The target is a DUF3489 domain-containing protein from Sphingomonadales.

Target sequence: MTQDTPSKRRPRRMAREPQPEGAVAAPAKEPSHLDQLQDLLSRQGGATIADMVAATGWQQHSVRGAMAGALKKKRGLVITSDKIDGLRRYRASLPS

Starting antibody Fv, numbered sequentially along each chain: VH: EVKLEESGGGLVQPGGSMKLSCAASGFFENLDEVDWVRQSPEKGLEWVAEIDFNGASGAIHYAESVKGRFTVSRDDSKSSVYLQMNSLRAEDTGIYYCSGDDGEYWGQGTLVTVSA VL: QVVLTQSPGIMSASPGEKVTITCSASSSLSNMYWFQQKPGTSPKLWIYSTSYLASGVPARFRGSGSGTSYSLTISRMEAEDAATYYCQQLSSYPYTFGGGTKLEIK

A model of the two together, with the target as the first chain:
């Protein structure tokens, strides 16, 4: 963590990977990595773990944790998957 | 984080039975699948069985060498998967691991020895 | 079932050497998984989906391959890399493993 003076604006870039104060992207309008994951998972065809790692730059355990926590529990997504040809492909939808 | 722990191994005679447990701590409901994998000096790592918790199936699959003798089951209230092993043979001897989500999680293993 | 053949079965490398371990499949696959195991411990996921490093795996490791030929490469051997490495396919049941490659430090 590395801004020296508390002047205020920052983005926030790398962490506890992402650790202390730790906030995710706070302000309003930029898509977060969670938004990117939800978008990938909502497309026809869904996403593999590798796809989600490539899109976010996160490690695979962080992607799995985000699906289990932030996407399912906080955002309420229904996430399903099937394994085809050695690759598990995840898909998400909002409950009606 | 999910942690897996196997138990129930020990010494058993050929033809005997034994039930192994795989207890998950943390987030059992977040596992996609659990596999049983065994290891011996002669055969190395050998996949034994899988239960898939996700998707439209809850399919269970077995290696041919154990089909008809081994049965996987689950108890969600105890966050556990079980491997019932019947008609045990000397070649079933090994360290049995439970493994989750394509090998992301592994227990420490439990030793099964099948010997007269 | 798909048979995975690893080569070599055992090898040694000095610190700093490039190491390549191969895994050949009896039929074409879309990807490969690799596990590291040290004596007295459980296997650990090392490389998934052919080329992606599992969490905590040093960047000197690389996975590659397609079809029937896959490899794990260490760009510069370090003492901590001494272990046995196994490949596994998850394309079809039964999910077979290779026989392992024991990598020793010289």
């Amino acid at each position: 963590m590395t801004q020296d003076t508390p002047s205020k604006r920052r983005p926030r870039r790398m962490a506890r990977e992402p650790q202390p104060e730790g906030a995710v992207a706070a302000p309003a309008k930029e898509p977060s990595h969670l938004d990117q994951l939800q978008d990938l998972l909502s497309r026809q065809g869904g996403a593999t773990i590798a796809d989600m790692v490539a899109a976010t730059g996160w490690q695979q355990h962080s992607v799995r944790g985000a699906m289990a926590g932030a996407l399912k529990k906080k955002r309420g997504l229904v996430i399903t998957s099937d394994k085809i040809d050695g690759l598990r492909r995840y898909r998400a939808s909002l409950p009606s | 984080e999910v942690k897996l722990e196997e138990s129930g191994g020990g010494l058993v005679q050929p033809g005997g039975s034994m039930k192994l447990s795989c207890a998950a701590s943390g987030f059992f409901e977040n596992l996609d699948e659990v596999d049983w994998v065994r290891q011996s000096p002669e055969k190395g790592l050998e996949w034994v069985a899988e239960i898939d918790f996700n998707g439209a199936s809850g399919a269970i699959h077995y290696a041919e060498s154990v089909k008809g003798r081994f049965t996987v089951s689950r108890d969600d209230s105890k966050s556990s998967v079980y491997l019932q092993m019947n008609s045990l043979r000397a070649e079933d001897t090994g360290i049995y691991y439970c493994s989750g989500d394509d090998g992301e999680y592994w227990g420490q293993g439990t030793l099964v020895t099948v010997s007269a | 079932q798909v048979v995975l053949t690893q080569s070599p079965g055992i090898m040694s490398a000095s610190p700093g050497e490039k190491v390549t371990i191969t895994c050949s499949a009896s039929s074409s696959l879309s990807n490969m998984y690799w596990f590291q195991q040290k004596p007295g411990t459980s296997p650990k996921l090392w490389i998934y989906s052919t080329s992606y490093l599992a969490s905590g795996v040093p960047a000197r490791f690389r996975g590659s391959g397609s079809g029937t030929s896959y490899s794990l490469t260490i760009s510069r051997m370090e003492a901590e890399d001494a272990a046995t490495y196994y490949c596994q396919q998850l394309s079809s049941y039964p999910y077979t493993f290779g026989g392992g490659t024991k990598l020793e430090i010289k």

All structures and binding effects described here came from calculation, not experiment.

The first mutant combined heavy-chain N54->Y/D102->Y with light-chain Y52->V. Originally, N54 hydrogen-bonded to target S81, D102 formed a salt bridge with target K83, and Y52 rested against target A50 and V53. Predicted affinity fell sharply from the starting design. The complex could not be modelled reliably, so the lost charge pair was only one possible cause.

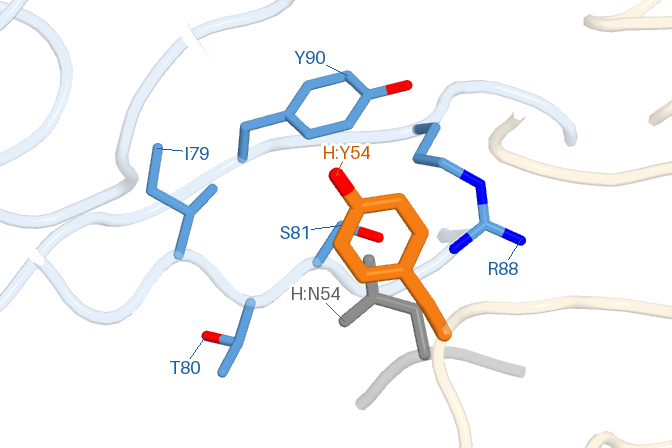
Heavy-chain N54->Y near target S81, R88 and Y90, with the old side chain gray, the new one orange and target residues blue. Here and below, any dashes link polar atoms that lie close in one sampled model; the text follows the consensus of the predictions, so the two can differ.

Next came heavy-chain E50->D with light-chain Y52->N/Y95->F. E50 and Y95 had grazed target K83, while Y52 covered target A50 and V53. The calculation put this mutant level with the incumbent, still the starting design. N52 only brushed target A50, F95 stayed near K83, D50 lost contact, and heavy-chain E33 lost its salt bridges to target K83 and R88. Apparently these contacts were dispensable here.

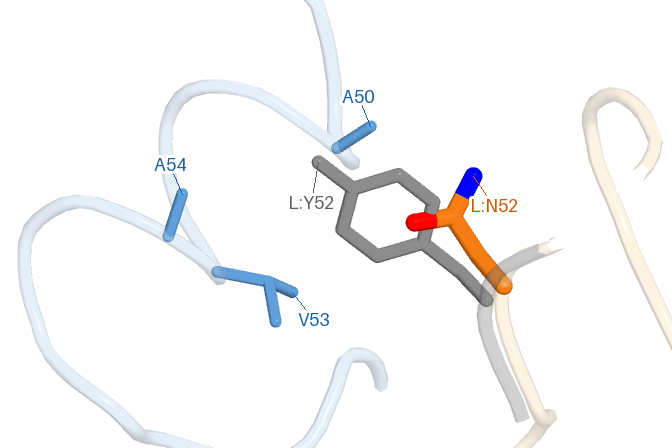
Light-chain Y52->N beside target A50, V53 and A54.

Heavy-chain D52->G was paired with light-chain S55->V/Y95->R. D52 had formed a salt bridge with target R88, S55 had hydrogen-bonded to target Q60 and H61, and Y95 had skimmed target K83. The mutant underperformed badly in silico and gave no trustworthy binding geometry. Removing an acid and adding an arginine near the target's basic residues plausibly spoiled the charge match.

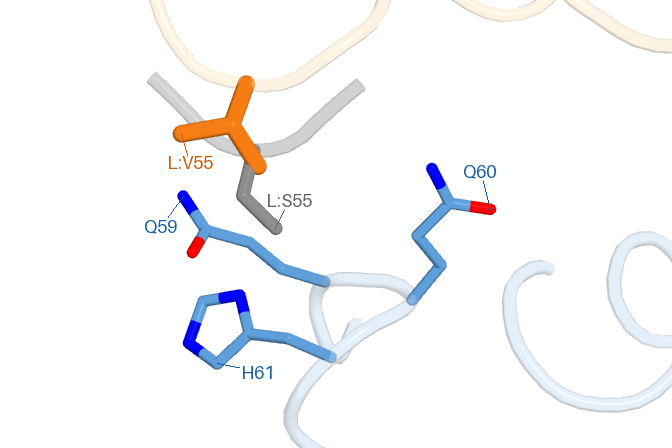
Light-chain S55->V beside target Q59, Q60 and H61.

Heavy-chain N30->G/N54->V/D102->Y replaced residues that touched target A68, S81 and K83, respectively. It came out far behind in the prediction, with no dependable placement on the target. As in the first mutant, N54 had been replaced alongside D102->Y, so their effects could not be separated.

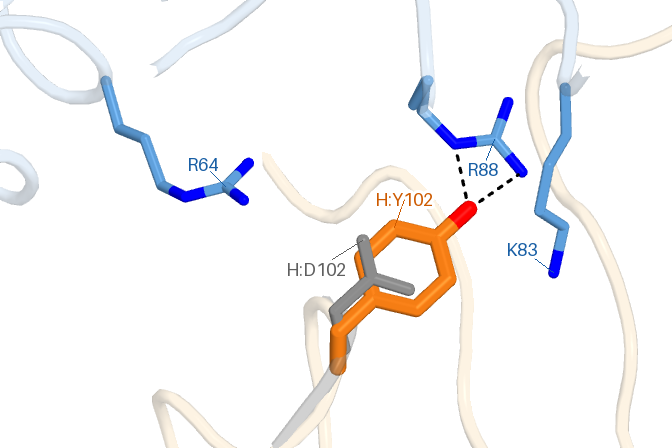
Heavy-chain D102->Y with target R64, K83 and R88.

Another mutant carried heavy-chain D101->N and light-chain S30->H/S91->N. D101 had paired with the charge of target R64, while both serines lay at the edge of target D85. Predicted affinity was essentially unchanged, and the incumbent stayed. N101 still leaned on R64 without the salt bridge, and H30 settled against D85. That particular charge pair seemed to contribute little.

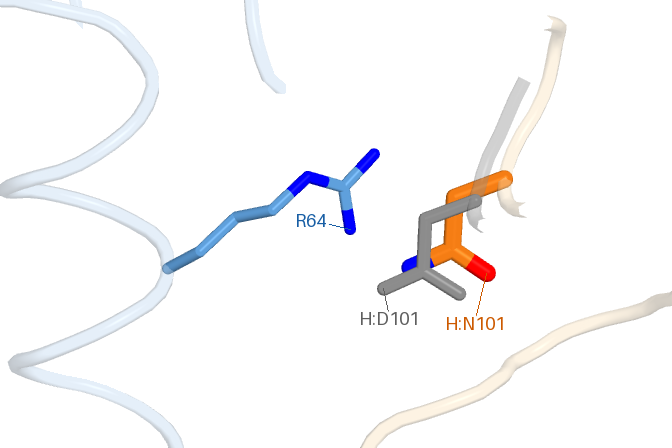
Heavy-chain D101->N next to target R64.

Heavy-chain D32->R came with light-chain S30->D/Y48->R. D32 had made a salt bridge to target R64 and a hydrogen bond to target Y90. S30 had brushed target D85, and Y48 had lain against target I49 and Q60. The calculation strongly disfavored the combination. No reliable structure emerged, but repulsion was a reasonable suspect, since positions 32 and 30 now carried the same charges as their former partners R64 and D85.

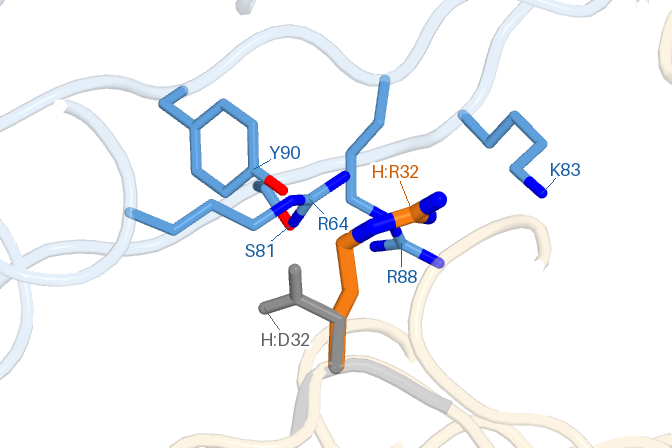
Heavy-chain D32->R, laid onto the earlier design's pose, among target R64, K83, R88 and Y90.

Heavy-chain D32->I/Y105->F was then combined with light-chain S55->Y. D32 had engaged target R64, R88 and Y90, Y105 had grazed R64, and S55 had nestled against target Q59 through H61. This mutant was expected to be a much weaker binder. Its placement was uncertain, though a tyrosine may have been too bulky for the serine's snug polar site.

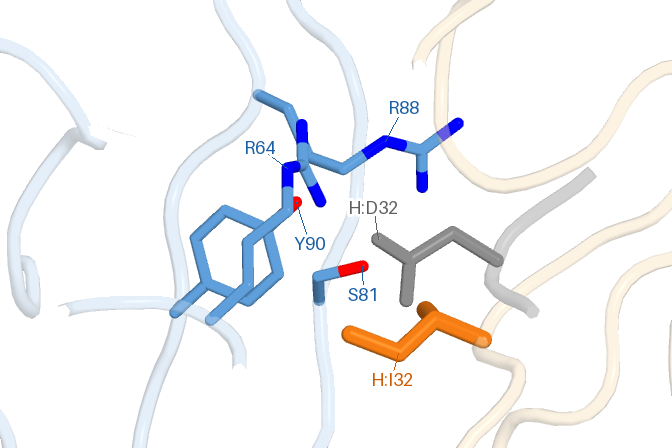
Heavy-chain D32->I near target R64, S81, R88 and Y90.

Heavy-chain D32->F with light-chain S30->R/Y33->S again replaced the aspartate facing target R64, plus residues that lightly touched the target's D85–L87 stretch. The prediction was roughly a tie, leaving the incumbent in place. F32 lay against target I79, S81 and Y90, R30 formed a salt bridge with target D85, and S33 made no lasting contact. The gains may have offset the losses, which included the salt bridges of heavy-chain E33.

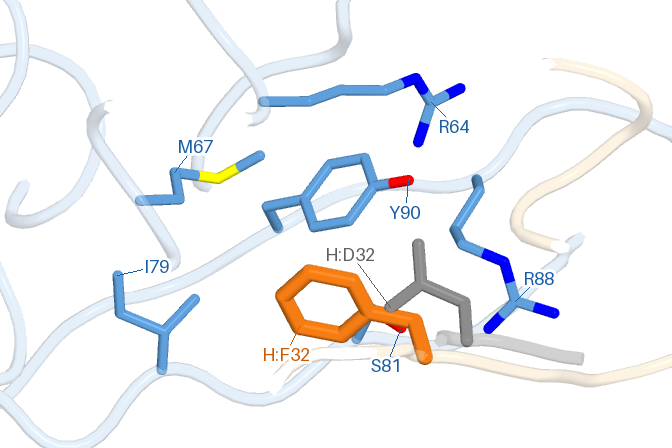
Heavy-chain D32->F among target R64, I79, S81 and Y90.

In light-chain N31->Y/Y48->D/L53->P, the old asparagine had touched target L87, the tyrosine target I49 and Q60, and the leucine only the edge of Q60. The calculation showed no real preference, and the mutations were dropped. Y31 spread over target G86 and L87, while D48 hardly reached Q60 and P53 lost contact. Better packing in one place perhaps balanced poorer packing in another.

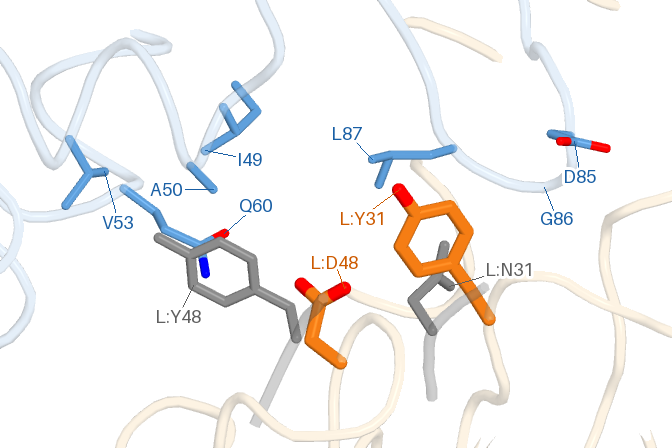
Light-chain N31->Y/Y48->D with target I49, Q60, G86 and L87.

The next mutant joined heavy-chain D101->N to light-chain N31->R/Y48->W. D101 had been paired with target R64, N31 had touched target L87, and the framework residue Y48 had met target I49 and Q60. Predicted affinity increased greatly, making this the new incumbent. W48 covered target I49, A50, V53 and Q60, its larger ring suiting that mostly nonpolar helical surface. R31 kept the L87 contact and hydrogen-bonded to the backbone of target D85 and G86, while N101 stayed against R64. Since D101->N had earlier appeared in a neutral mutant, the light-chain pair was the likelier source of the gain, though neither was tested alone.

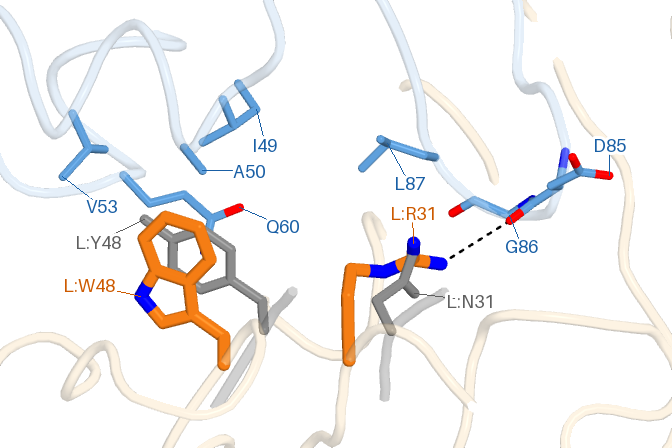
Light-chain Y48->W/N31->R with target I49, A50, V53, Q60 and D85 through L87.

Onto that design went heavy-chain E33->D/A56->N and light-chain S92->P. E33 had formed salt bridges with target K83 and R88, whereas A56 and S92 had no consistent partner. The mutant outperformed the incumbent in silico and replaced it. The shorter D33 kept those bridges, and N56 hydrogen-bonded to the backbone of K83. P92 stayed clear of the target, but neighboring light-chain S91 gained a hydrogen bond to the target D85 backbone as light-chain R31 lost its bond to target G86. The new bonds may together have explained the gain.

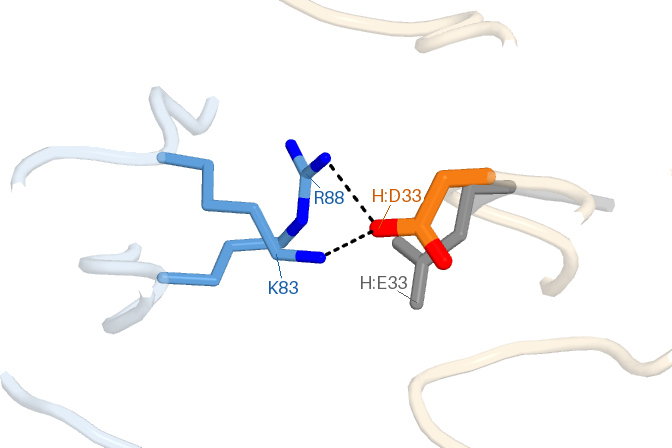
Heavy-chain E33->D beside target K83 and R88.

Light-chain L29->R/S91->G/Y95->Q followed. L29 had no stable contact, while S91 hydrogen-bonded to the target D85 backbone and Y95 to target K83. This mutant came out ahead in the prediction and became the incumbent. R29 and G91 only skimmed D85, and Q95 did not engage the target. An arginine near an aspartate might have helped, but the contacts did not really explain the result.

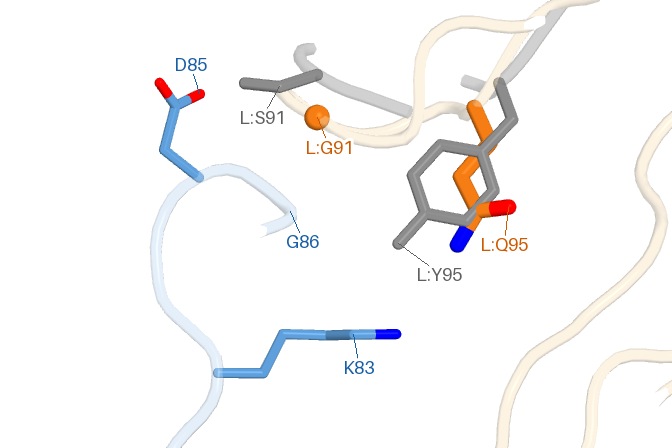
Light-chain S91->G/Y95->Q near target K83, D85 and G86.

Heavy-chain D33->T was tried with light-chain R31->S/W48->Y. D33 had bridged target K83 and R88, R31 had held target D85 and L87, and W48 had covered the target patch around I49 and V53. Predicted affinity decreased. T33 scarcely reached R88, S31 lost contact, and Y48 met only target A50 and Q60. The result fitted a useful role for the arginine and tryptophan, although the missing acid could also have mattered.

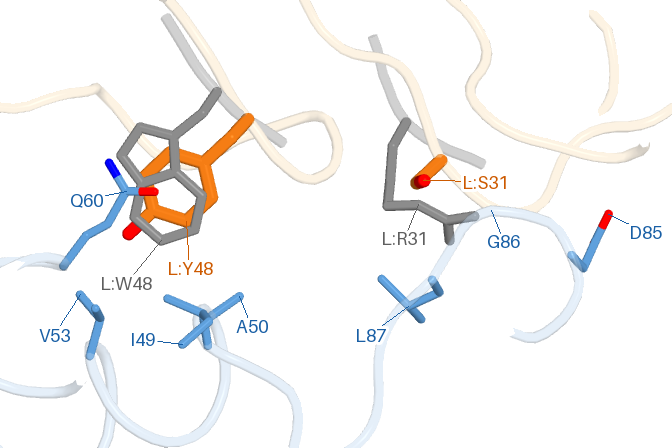
Light-chain W48->Y/R31->S with target I49, A50, V53, Q60, D85 and L87.

Heavy-chain G55->M/N101->F accompanied light-chain Y52->F. G55 had sat loosely by target S81, D82 and R88, N101 against target R64, and Y52 against target A50 and V53. The mutant performed about equally in silico and was not kept. Both phenylalanines preserved the old contacts, suggesting that neither the amide nor the hydroxyl was essential. M55 found no partner, and heavy-chain N56 lost its bonds to the target backbone without evident net cost.

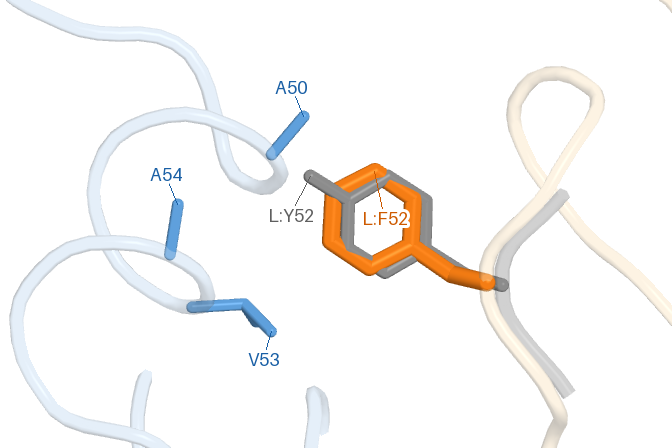
Light-chain Y52->F beside target A50, V53 and A54.

Then came heavy-chain D102->K with light-chain R31->F/Y93->W. D102 had formed a salt bridge with target K83, which Y93 grazed, and R31 had bonded to the target D85 backbone. The calculation disfavored this mutant. K102 placed a positive charge close to K83, F31 touched target L87 without the hydrogen bond, and W93 remained peripheral. Turning attraction into repulsion probably contributed.

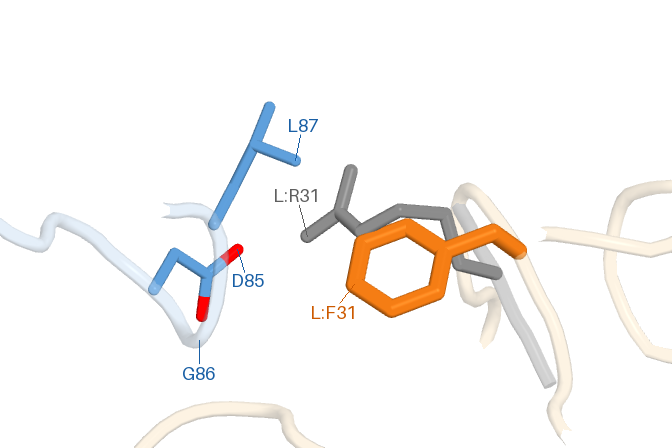
Light-chain R31->F next to target D85, G86 and L87.

Heavy-chain D52->Q/D102->W with light-chain R31->I replaced the partners of target R88, K83 and D85, respectively. Predicted affinity dropped steeply. W102 lay across target K83, G86, L87 and R88, and I31 met G86 and L87, but Q52 made only glancing contact and heavy-chain D33 lost its bridge to K83. Extra packing was apparently a poor substitute for complementary charge here.

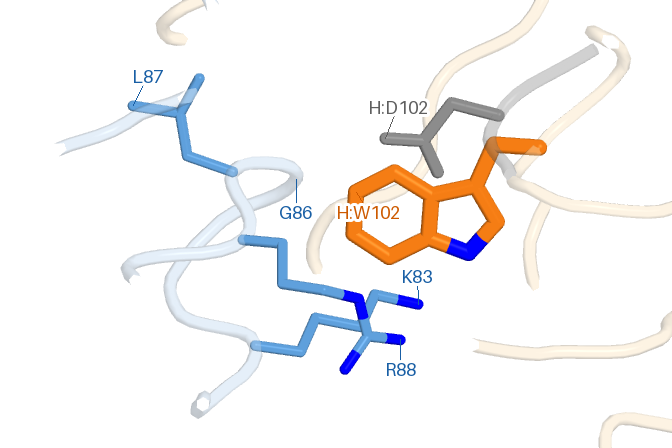
Heavy-chain D102->W among target K83, G86, L87 and R88.

Heavy-chain N101->D was combined with light-chain R29->W/G91->D. N101 had rested on target R64, and R29 and G91 had bordered target D85. The result was expected to be a far weaker binder. D101 regained its salt bridge, but W29 made no lasting contact, D91 pressed against target D85 and G86, and heavy-chain E29 lost its bridge to target K73. Removing a positive charge and adding a negative one beside D85 was a likely cause.

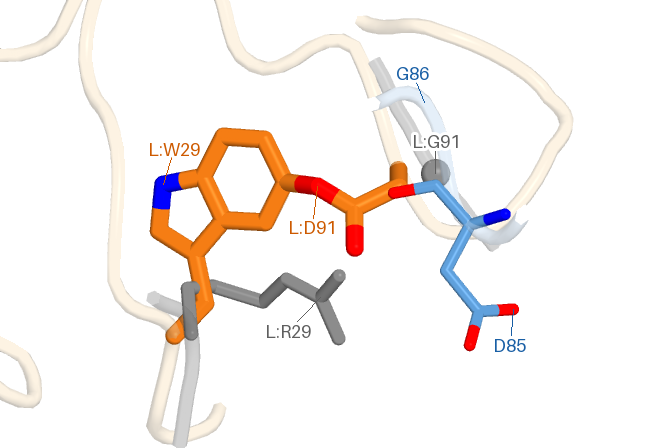
Light-chain G91->D/R29->W near target D85 and G86.

Heavy-chain E29->Q/D52->Q/D102->A changed acids that had formed salt bridges with target K73, R88 and K83, respectively. It came out behind the incumbent in the prediction. Q29 and A102 had no consistent contacts, and Q52 simply rested against K83, again suggesting that charge pairing mattered on this face.

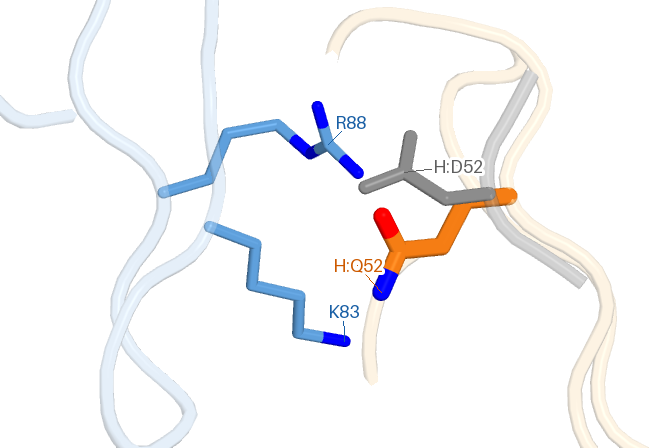
Heavy-chain D52->Q beside target K83 and R88.

The best design overall carried heavy-chain E33->D/A56->N/D101->N and light-chain L29->R/N31->R/Y48->W/S91->G/S92->P/Y95->Q. It far outperformed the starting design in silico, and its interface was modelled with confidence.

Final sequence: VH: EVKLEESGGGLVQPGGSMKLSCAASGFFENLDDVDWVRQSPEKGLEWVAEIDFNGNSGAIHYAESVKGRFTVSRDDSKSSVYLQMNSLRAEDTGIYYCSGNDGEYWGQGTLVTVSA VL: QVVLTQSPGIMSASPGEKVTITCSASSSRSRMYWFQQKPGTSPKLWIWSTSYLASGVPARFRGSGSGTSYSLTISRMEAEDAATYYCQQLGPYPQTFGGGTKLEIK

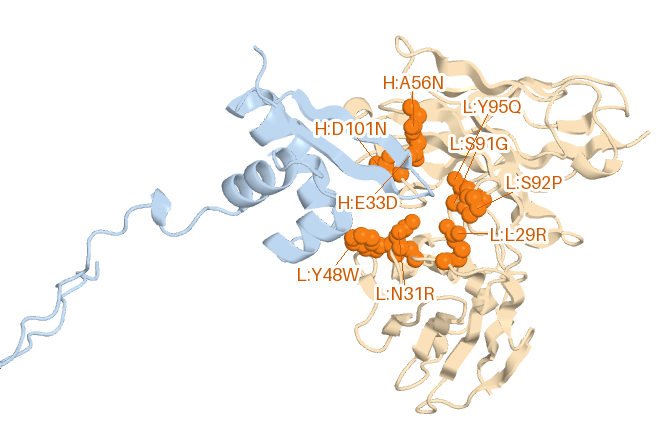
The whole final complex, with the target pale blue, the binder pale orange and side chains that differ from the start as orange spheres.

Taken together, the predictions favored an acidic heavy chain against the target's basic residues. Heavy-chain D33, E50, D52 and D102 surrounded target K83 and R88, heavy-chain D32 and E104 met target R64, and heavy-chain E29 met target K73. Every mutant that replaced heavy-chain D52 or D102 fell behind, though always with other mutations present. Heavy-chain position 101 did not need a charge, and position 32 tolerated phenylalanine in one combination.

On the light chain, the calculations favored a large aromatic, W48, over target I49, A50 and V53, with tyrosine or phenylalanine alongside at position 52. Facing the target's D85–L87 stretch, they favored light-chain R31, which could both pack and donate a hydrogen bond, accompanied by R29, L90 and a small, neutral residue at 91. They argued against adding positive charge near target R64, K83 or R88, placing acids beside target D85, and trading the salt bridges of heavy-chain D52 and D102 for bulk. More tentatively, they also discouraged enlarging light-chain S55.